Scientist: This site on a hemerythrin family protein from a Candidatus Kuenenbacteria bacterium mixes greasy and aromatic side chains with charged ones along its helices. How does a 72-residue minibinder cover the former while accommodating the latter?

The target sequence is: MPISWSDDWSVNVKEIDAQHQTFLKILASIAELLYRPERAEELDDLMRQLESYMLYHFATEERYFDEFDYELAEEHKAEHRDLAAQVLKYKTRYKSEGDSILPEVIDFLEDWLVDHLATQDKKYTRCFNEHGLF

The starting binder is: QELTASELYKKEPPEMRKVTIDYLKQVAKKDSPEQQKKAEAAIKDFEAQGGESEELLLAIYRIIILDGGASQ

Colleague: Initially, with its first and third helices, where binder Y23 and Y61 flank target L55's neighbourhood. All the structures and binding effects here are computed, and none is measured. Each mutant is compared with the template, meaning the best design so far.

Scientist: Is Y61L, in the binder's third helix, predicted to improve on the start?

Colleague: Yes, it is an improvement and becomes the template. Tyrosine lies against target E51, L55, A84 and L88 and hydrogen-bonds to the A84 backbone. Leucine keeps only L55 and L88, and the binder shifts. A smaller nonpolar group may settle more easily against those leucines.

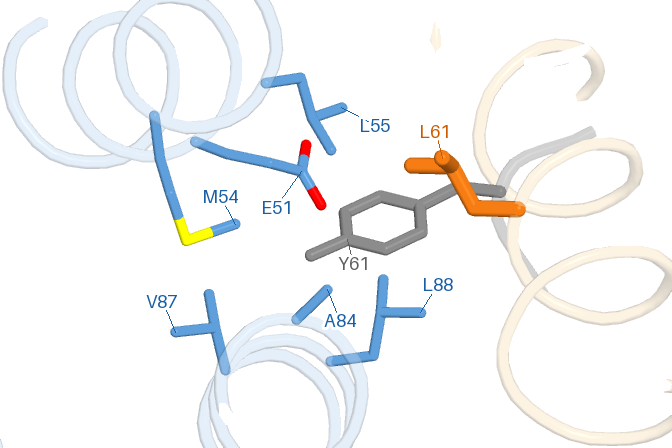
Y61L near target E51, L55, A84 and L88, with the old side chain gray, the new one orange and target residues blue. Throughout, dashed lines are the polar contacts of just the one model drawn; a bond that most other predictions lack is treated as absent in the text.

Scientist: Which way would E2Q, K11P and Y23D move binding?

Colleague: Sharply downward, with no reliable pose predicted. Binder E2 and K11 have no steady contacts, but Y23 covers target F58, A59 and E62 and hydrogen-bonds to E62 and R81. Aspartate would put acid near acid, while proline could disrupt the first helix. Either might be responsible.

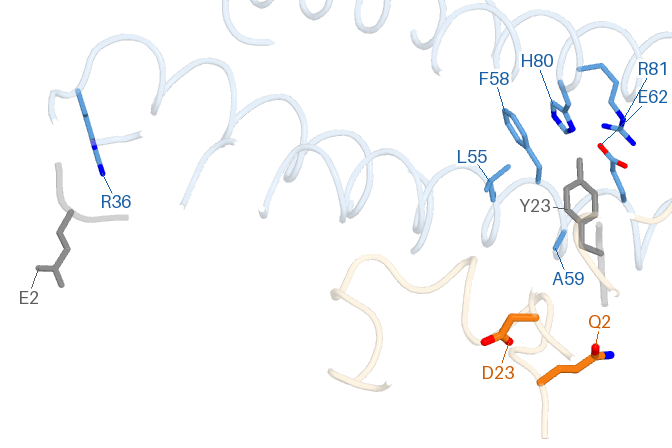
Y23D and E2Q overlaid on the template's pose, with target F58, A59, E62 and R81.

Scientist: Summarise the consequence of E15Q, D31N and L66I.

Colleague: Predicted binding is enhanced, and all three carry forward. Positions 15 and 31 make no steady contact before or after, and I66 meets target A85 and L88 just as leucine does. Binder L57 newly reaches target E51 and L55, but the contacts don't reveal which replacement helps.

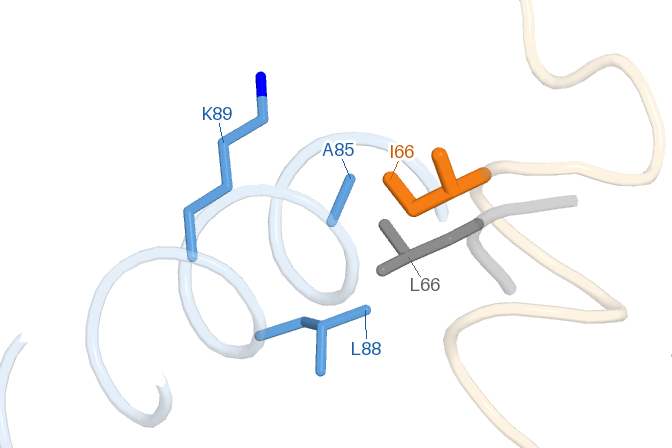
L66I beside target A85, L88 and K89.

Scientist: True or false: E54D, L58F and L61H together would outperform the template.

Colleague: False, they are predicted to underperform. In the third helix, D54 trades a salt bridge with target K91 for one with R48, and F58 keeps leucine's partners, target L88 and K91. H61 hydrogen-bonds to target E51 but brings a polar ring against L55 and L88. That may be costly, as may binder L57 losing its contacts.

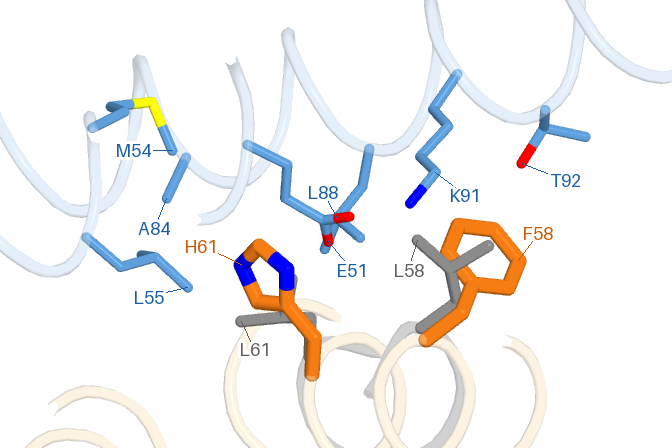
L61H and L58F among target E51, L55, L88 and K91.

Scientist: Would you expect Y9F, in the first helix, to destabilise the complex?

Colleague: No, predicted stability stays about the same, and the template stands. Tyrosine touches target L46 and Q49, with a backbone hydrogen bond to Q49; phenylalanine touches Q49 and Y53. The hydroxyl appears dispensable.

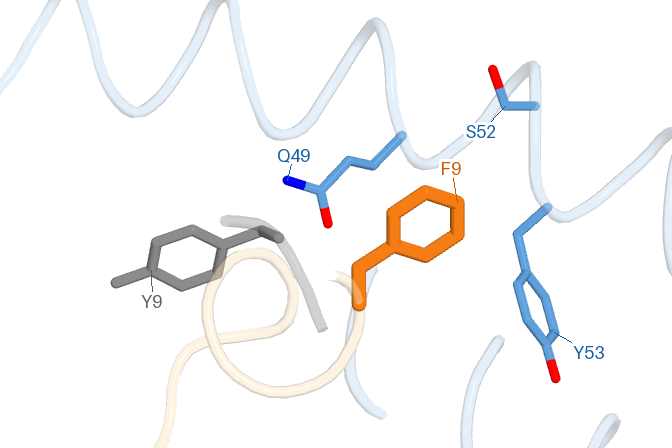
Y9F with target Q49, S52 and Y53.

Scientist: Is Y9F combined with P13F and V19F an improvement?

Colleague: Yes, a large predicted one, and this becomes the template. Valine 19 reaches only target Y56, whereas F19 spans Y56, A59, T60 and R63. F9 lies against target Q49, S52 and Y53, and position 13 still has no steady partner. The binder shifts, its L3 and E12 gaining hydrogen bonds to target K25 and Y53, while its Y23 leaves target F58. Wider coverage by F19 is a plausible cause, but removing proline could also help the helix.

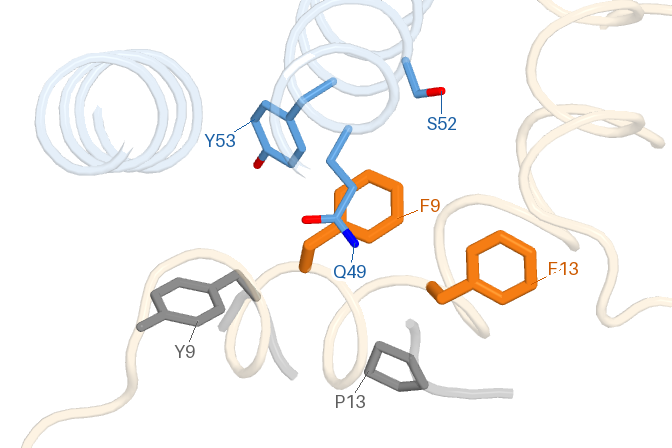
Y9F and P13F, with target Q49, S52 and Y53.

Scientist: In what direction, if any, would F9K move binding?

Colleague: Steeply downward, the predictions say. Lysine gives up the ring's packing on target Q49, S52 and Y53 and sits near the like charge of R48. The binder moves, its L3 and A5 losing target K25. This lone replacement suggests that the patch suits an aromatic face much better than a positive charge.

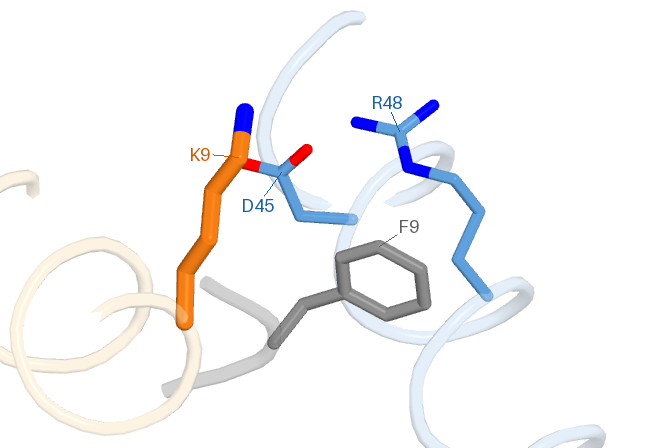
F9K near target D45 and R48.

Scientist: What is the consequence of L3S, L58V and R62Q?

Colleague: Greatly reduced predicted binding. The backbone hydrogen bond from binder position 3 to target K25 disappears. Valine loses L58's packing on target E51 and S52, and glutamine loses R62's salt bridge to E51, only grazing L88. Several supports go at once, so their shares are unclear.

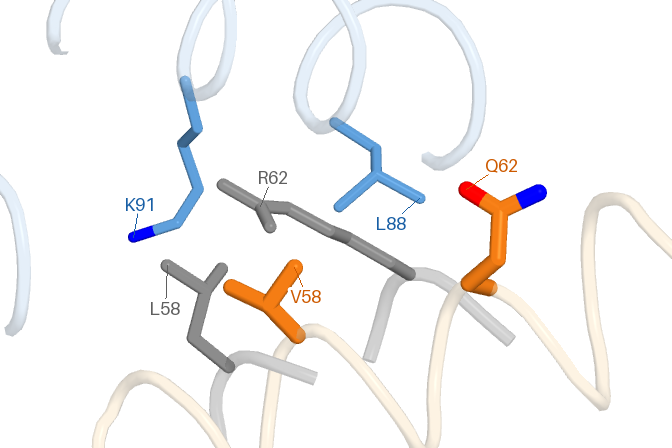
L58V and R62Q with target L88 and K91.

Scientist: True or false: F9L, L61P and I65L would beat the template.

Colleague: False, they are predicted to fall far short, without a dependable pose. In the template, L61 rests on target S52, L55 and Y56, and I65 on L55, F58 and A59. Proline probably distorts the helix carrying both, although F9 also loses its ring.

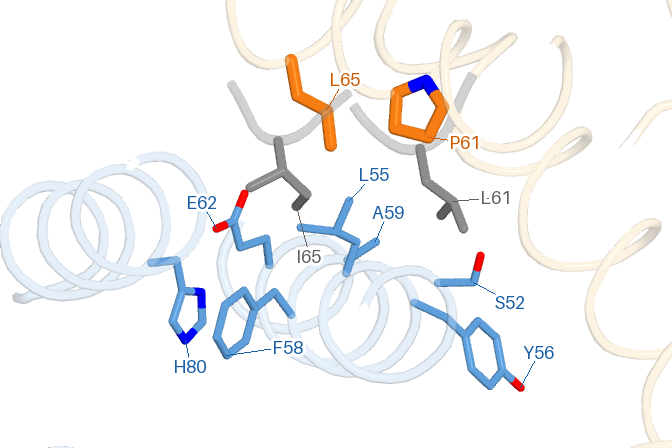
I65L and L61P overlaid on the template's pose, with target S52, L55, Y56 and F58.

Scientist: Would K10E, E12V and I65E destabilise the complex?

Colleague: Yes, severely in the prediction, which finds no convincing pose. Binder K10 only brushes target Q49, but valine cannot replace E12's hydrogen bond to target Y53. Glutamate at 65 would also push a charge onto target L55, F58 and A59, probably an expensive place to shed water.

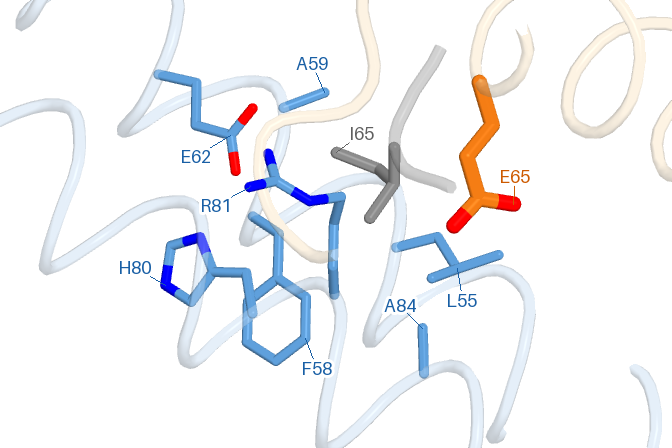
I65E overlaid on the template's pose, with target L55, F58, A59 and E62.

Scientist: Do A5R, S6V and I65L improve on the template?

Colleague: No, they are a long predicted step backward. A5 fits against target K25 and I26; arginine instead reaches S29 and L46, pairing with E42 but approaching R39. V6 loses serine's faint contacts, while L65 keeps isoleucine's partners and adds target R81. Binder L3 and Y23 lose hydrogen bonds, perhaps because the bulk at position 5 disturbs the first helix's fit.

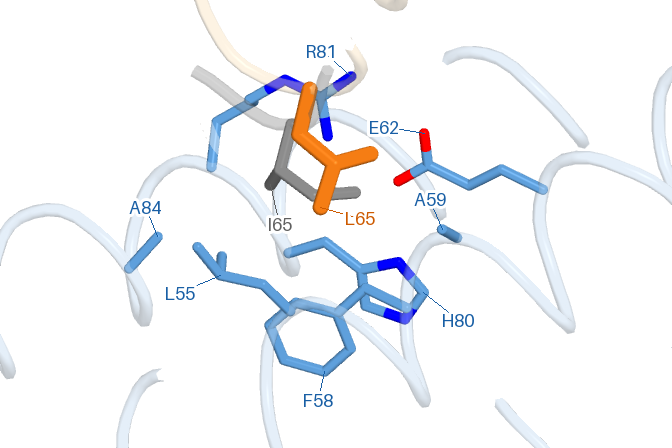
I65L among target L55, F58, A59 and R81.

Scientist: Where would F9Q, E12D and F19M take binding?

Colleague: Far downward, by prediction. Q9 retains target Q49 and Y53 but loses S52, the shorter D12 no longer reaches Y53, and M19 keeps all of phenylalanine's partners. The binder shifts and loses contacts with target K25. Touching the same residues may not substitute for a ring's broad surface, though no replacement is isolated here.

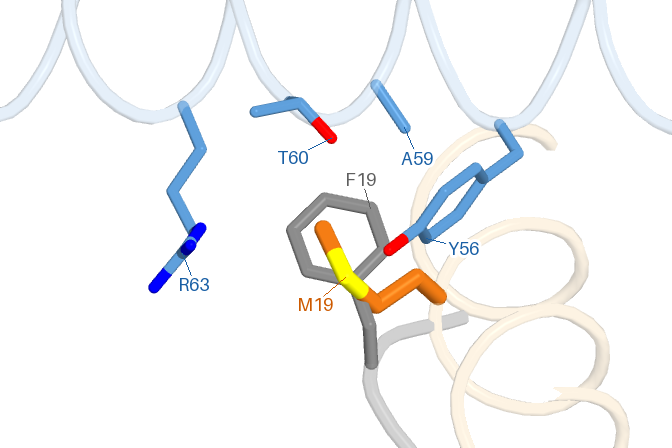
F19M against target Y56, A59, T60 and R63.

Scientist: Summarise the effect of E12R, E54M and R62K.

Colleague: Predicted binding is reduced. R12 only skims target T22 and Y53, losing glutamate's hydrogen bond. M54 still touches target R48 but cannot keep the salt bridge. K62 preserves the pairing with target E51 while losing L88. The missing polar bonds are a reasonable explanation.

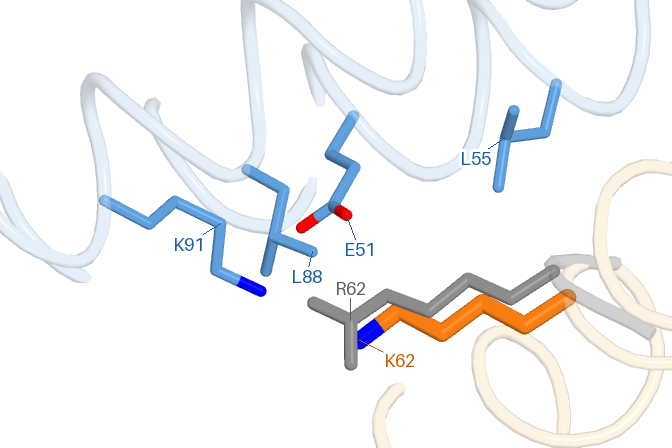
R62K near target E51, L88 and K91.

Scientist: True or false: E12V, L58N and R62K would outperform the template.

Colleague: False, they are predicted to do far worse. V12 scarcely meets target Y53, and N58 leaves target E51 and S52 for L88. This time K62 forms no salt bridge with target E51, so that pairing seems to depend on its surroundings. Both binding helices lose contacts.

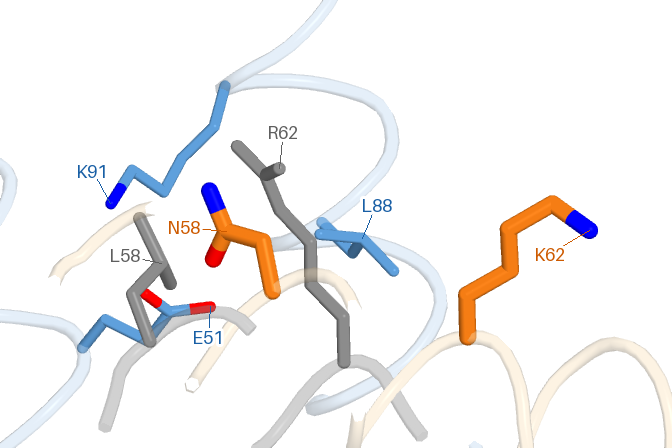
L58N and R62K with target E51, L88 and K91.

Scientist: Would you expect L3Q, F9W and I65E to destabilise the complex?

Colleague: Yes, the modelled complex is much less stable. Position 3 loses its backbone bond to target K25, tryptophan keeps only target Q49, and E65 abandons target L55, F58 and A59 for R81. The binder shifts. The larger ring may fit poorly, but the charge at 65 is an equally plausible cause.

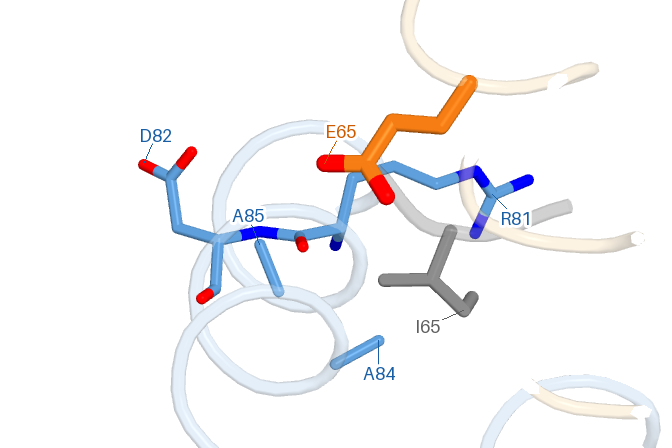
I65E near target R81, D82, A84 and A85.

Scientist: Are A5E, F9L and I65T an improvement?

Colleague: No, a large predicted setback. E5 gains a salt bridge to target K25 but loses I26, and L9 touches target T22, I26, Q49 and Y53. T65 leaves isoleucine's nonpolar patch for target R81, and binder E12 loses target Y53 as the pose changes. The new ion pair apparently cannot offset the losses.

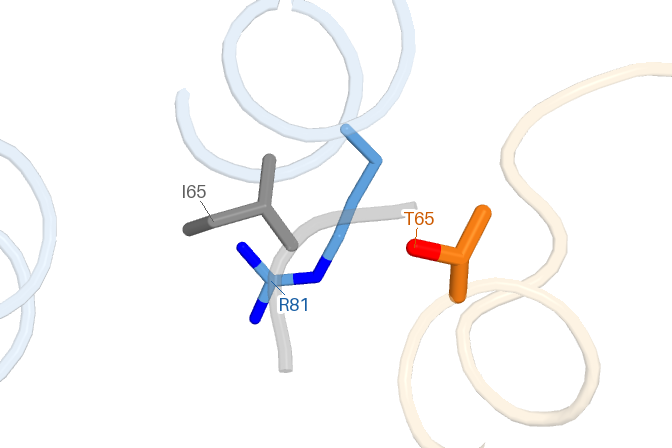
I65T beside target R81.

Scientist: In what direction would E12Q move binding?

Colleague: Predicted binding stays roughly put, so the template remains. Glutamine keeps the packing and hydrogen bond with target Y53 and adds a bond to T22. Reach and hydrogen bonding seem to matter here more than charge.

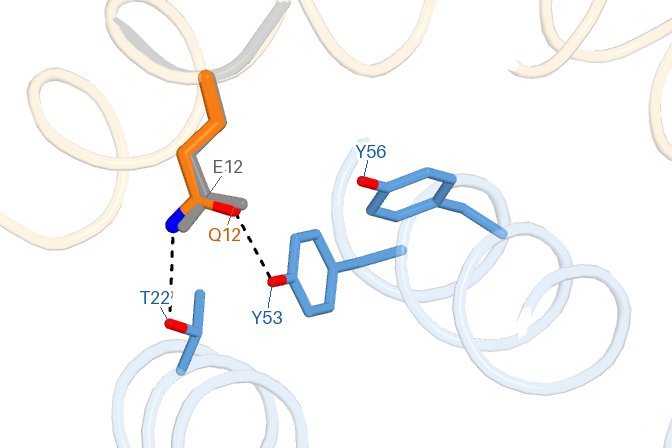
E12Q with target T22, Y53 and Y56.

Scientist: And the consequence of Q35F, L56E and R62E?

Colleague: Essentially unaltered predicted binding, and none is kept. Binder positions 35 and 56 have no steady target contact either way. R62 pairs with target E51 while lying near K91; glutamate pairs with K91 while lying near E51. Each charge meets one attraction and one repulsion, which may explain the tie.

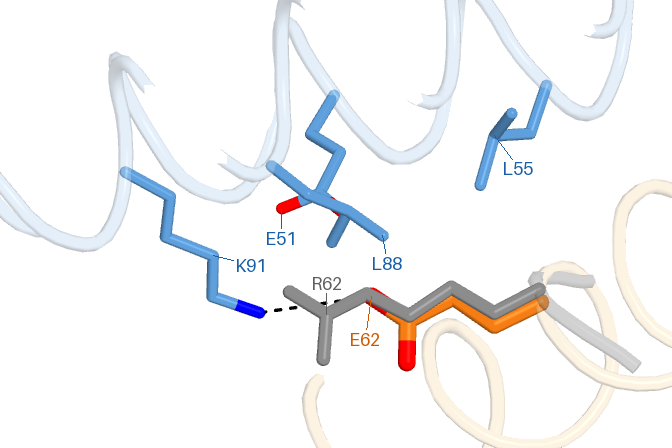
R62E near target E51, L88 and K91.

Scientist: Which design comes out best overall?

Colleague: The one carrying Y9F, P13F, E15Q, V19F, D31N, Y61L and L66I. It is predicted to bind far better than the start, with a confidently modelled interface.

Its sequence is: QELTASELFKKEFPQMRKFTIDYLKQVAKKNSPEQQKKAEAAIKDFEAQGGESEELLLAILRIIIIDGGASQ

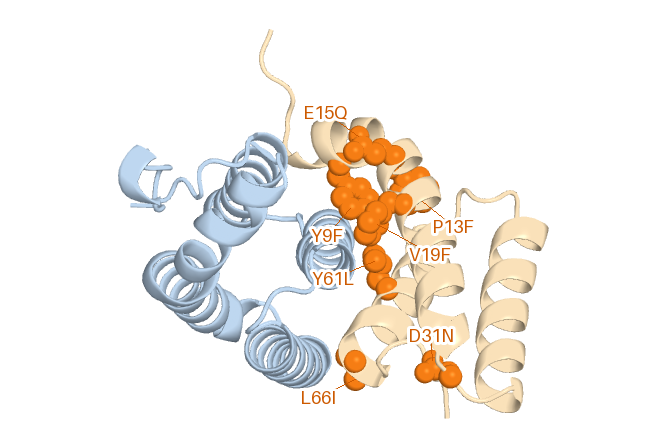
The whole final complex, with the target pale blue, the binder pale orange and side chains that differ from the start as orange spheres.

Scientist: So what does this target want from a binder?

Colleague: The predictions favor broad nonpolar coverage of the target helix running from Q49 to R63. The binder's first helix supplies F9 against target Y53, M16 against Y53 and Y56, and F19 across Y56 to R63. Its third helix supplies L58 by target E51 and S52, with L61 and I65 around L55.

At the edges, they favor a small residue at binder position 5, glutamate or glutamine at 12 to reach target Y53, Y23 to hydrogen-bond with target D66, and an acid at 54 for target R48. Position 62 appears to tolerate either charge.

They disfavor lysine at binder position 9 most directly. With less certainty, since these replacements come in groups, they argue against new prolines in the binding helices, polar or charged side chains at 61 and 65, and shortening the residues at 12, 23 and 58.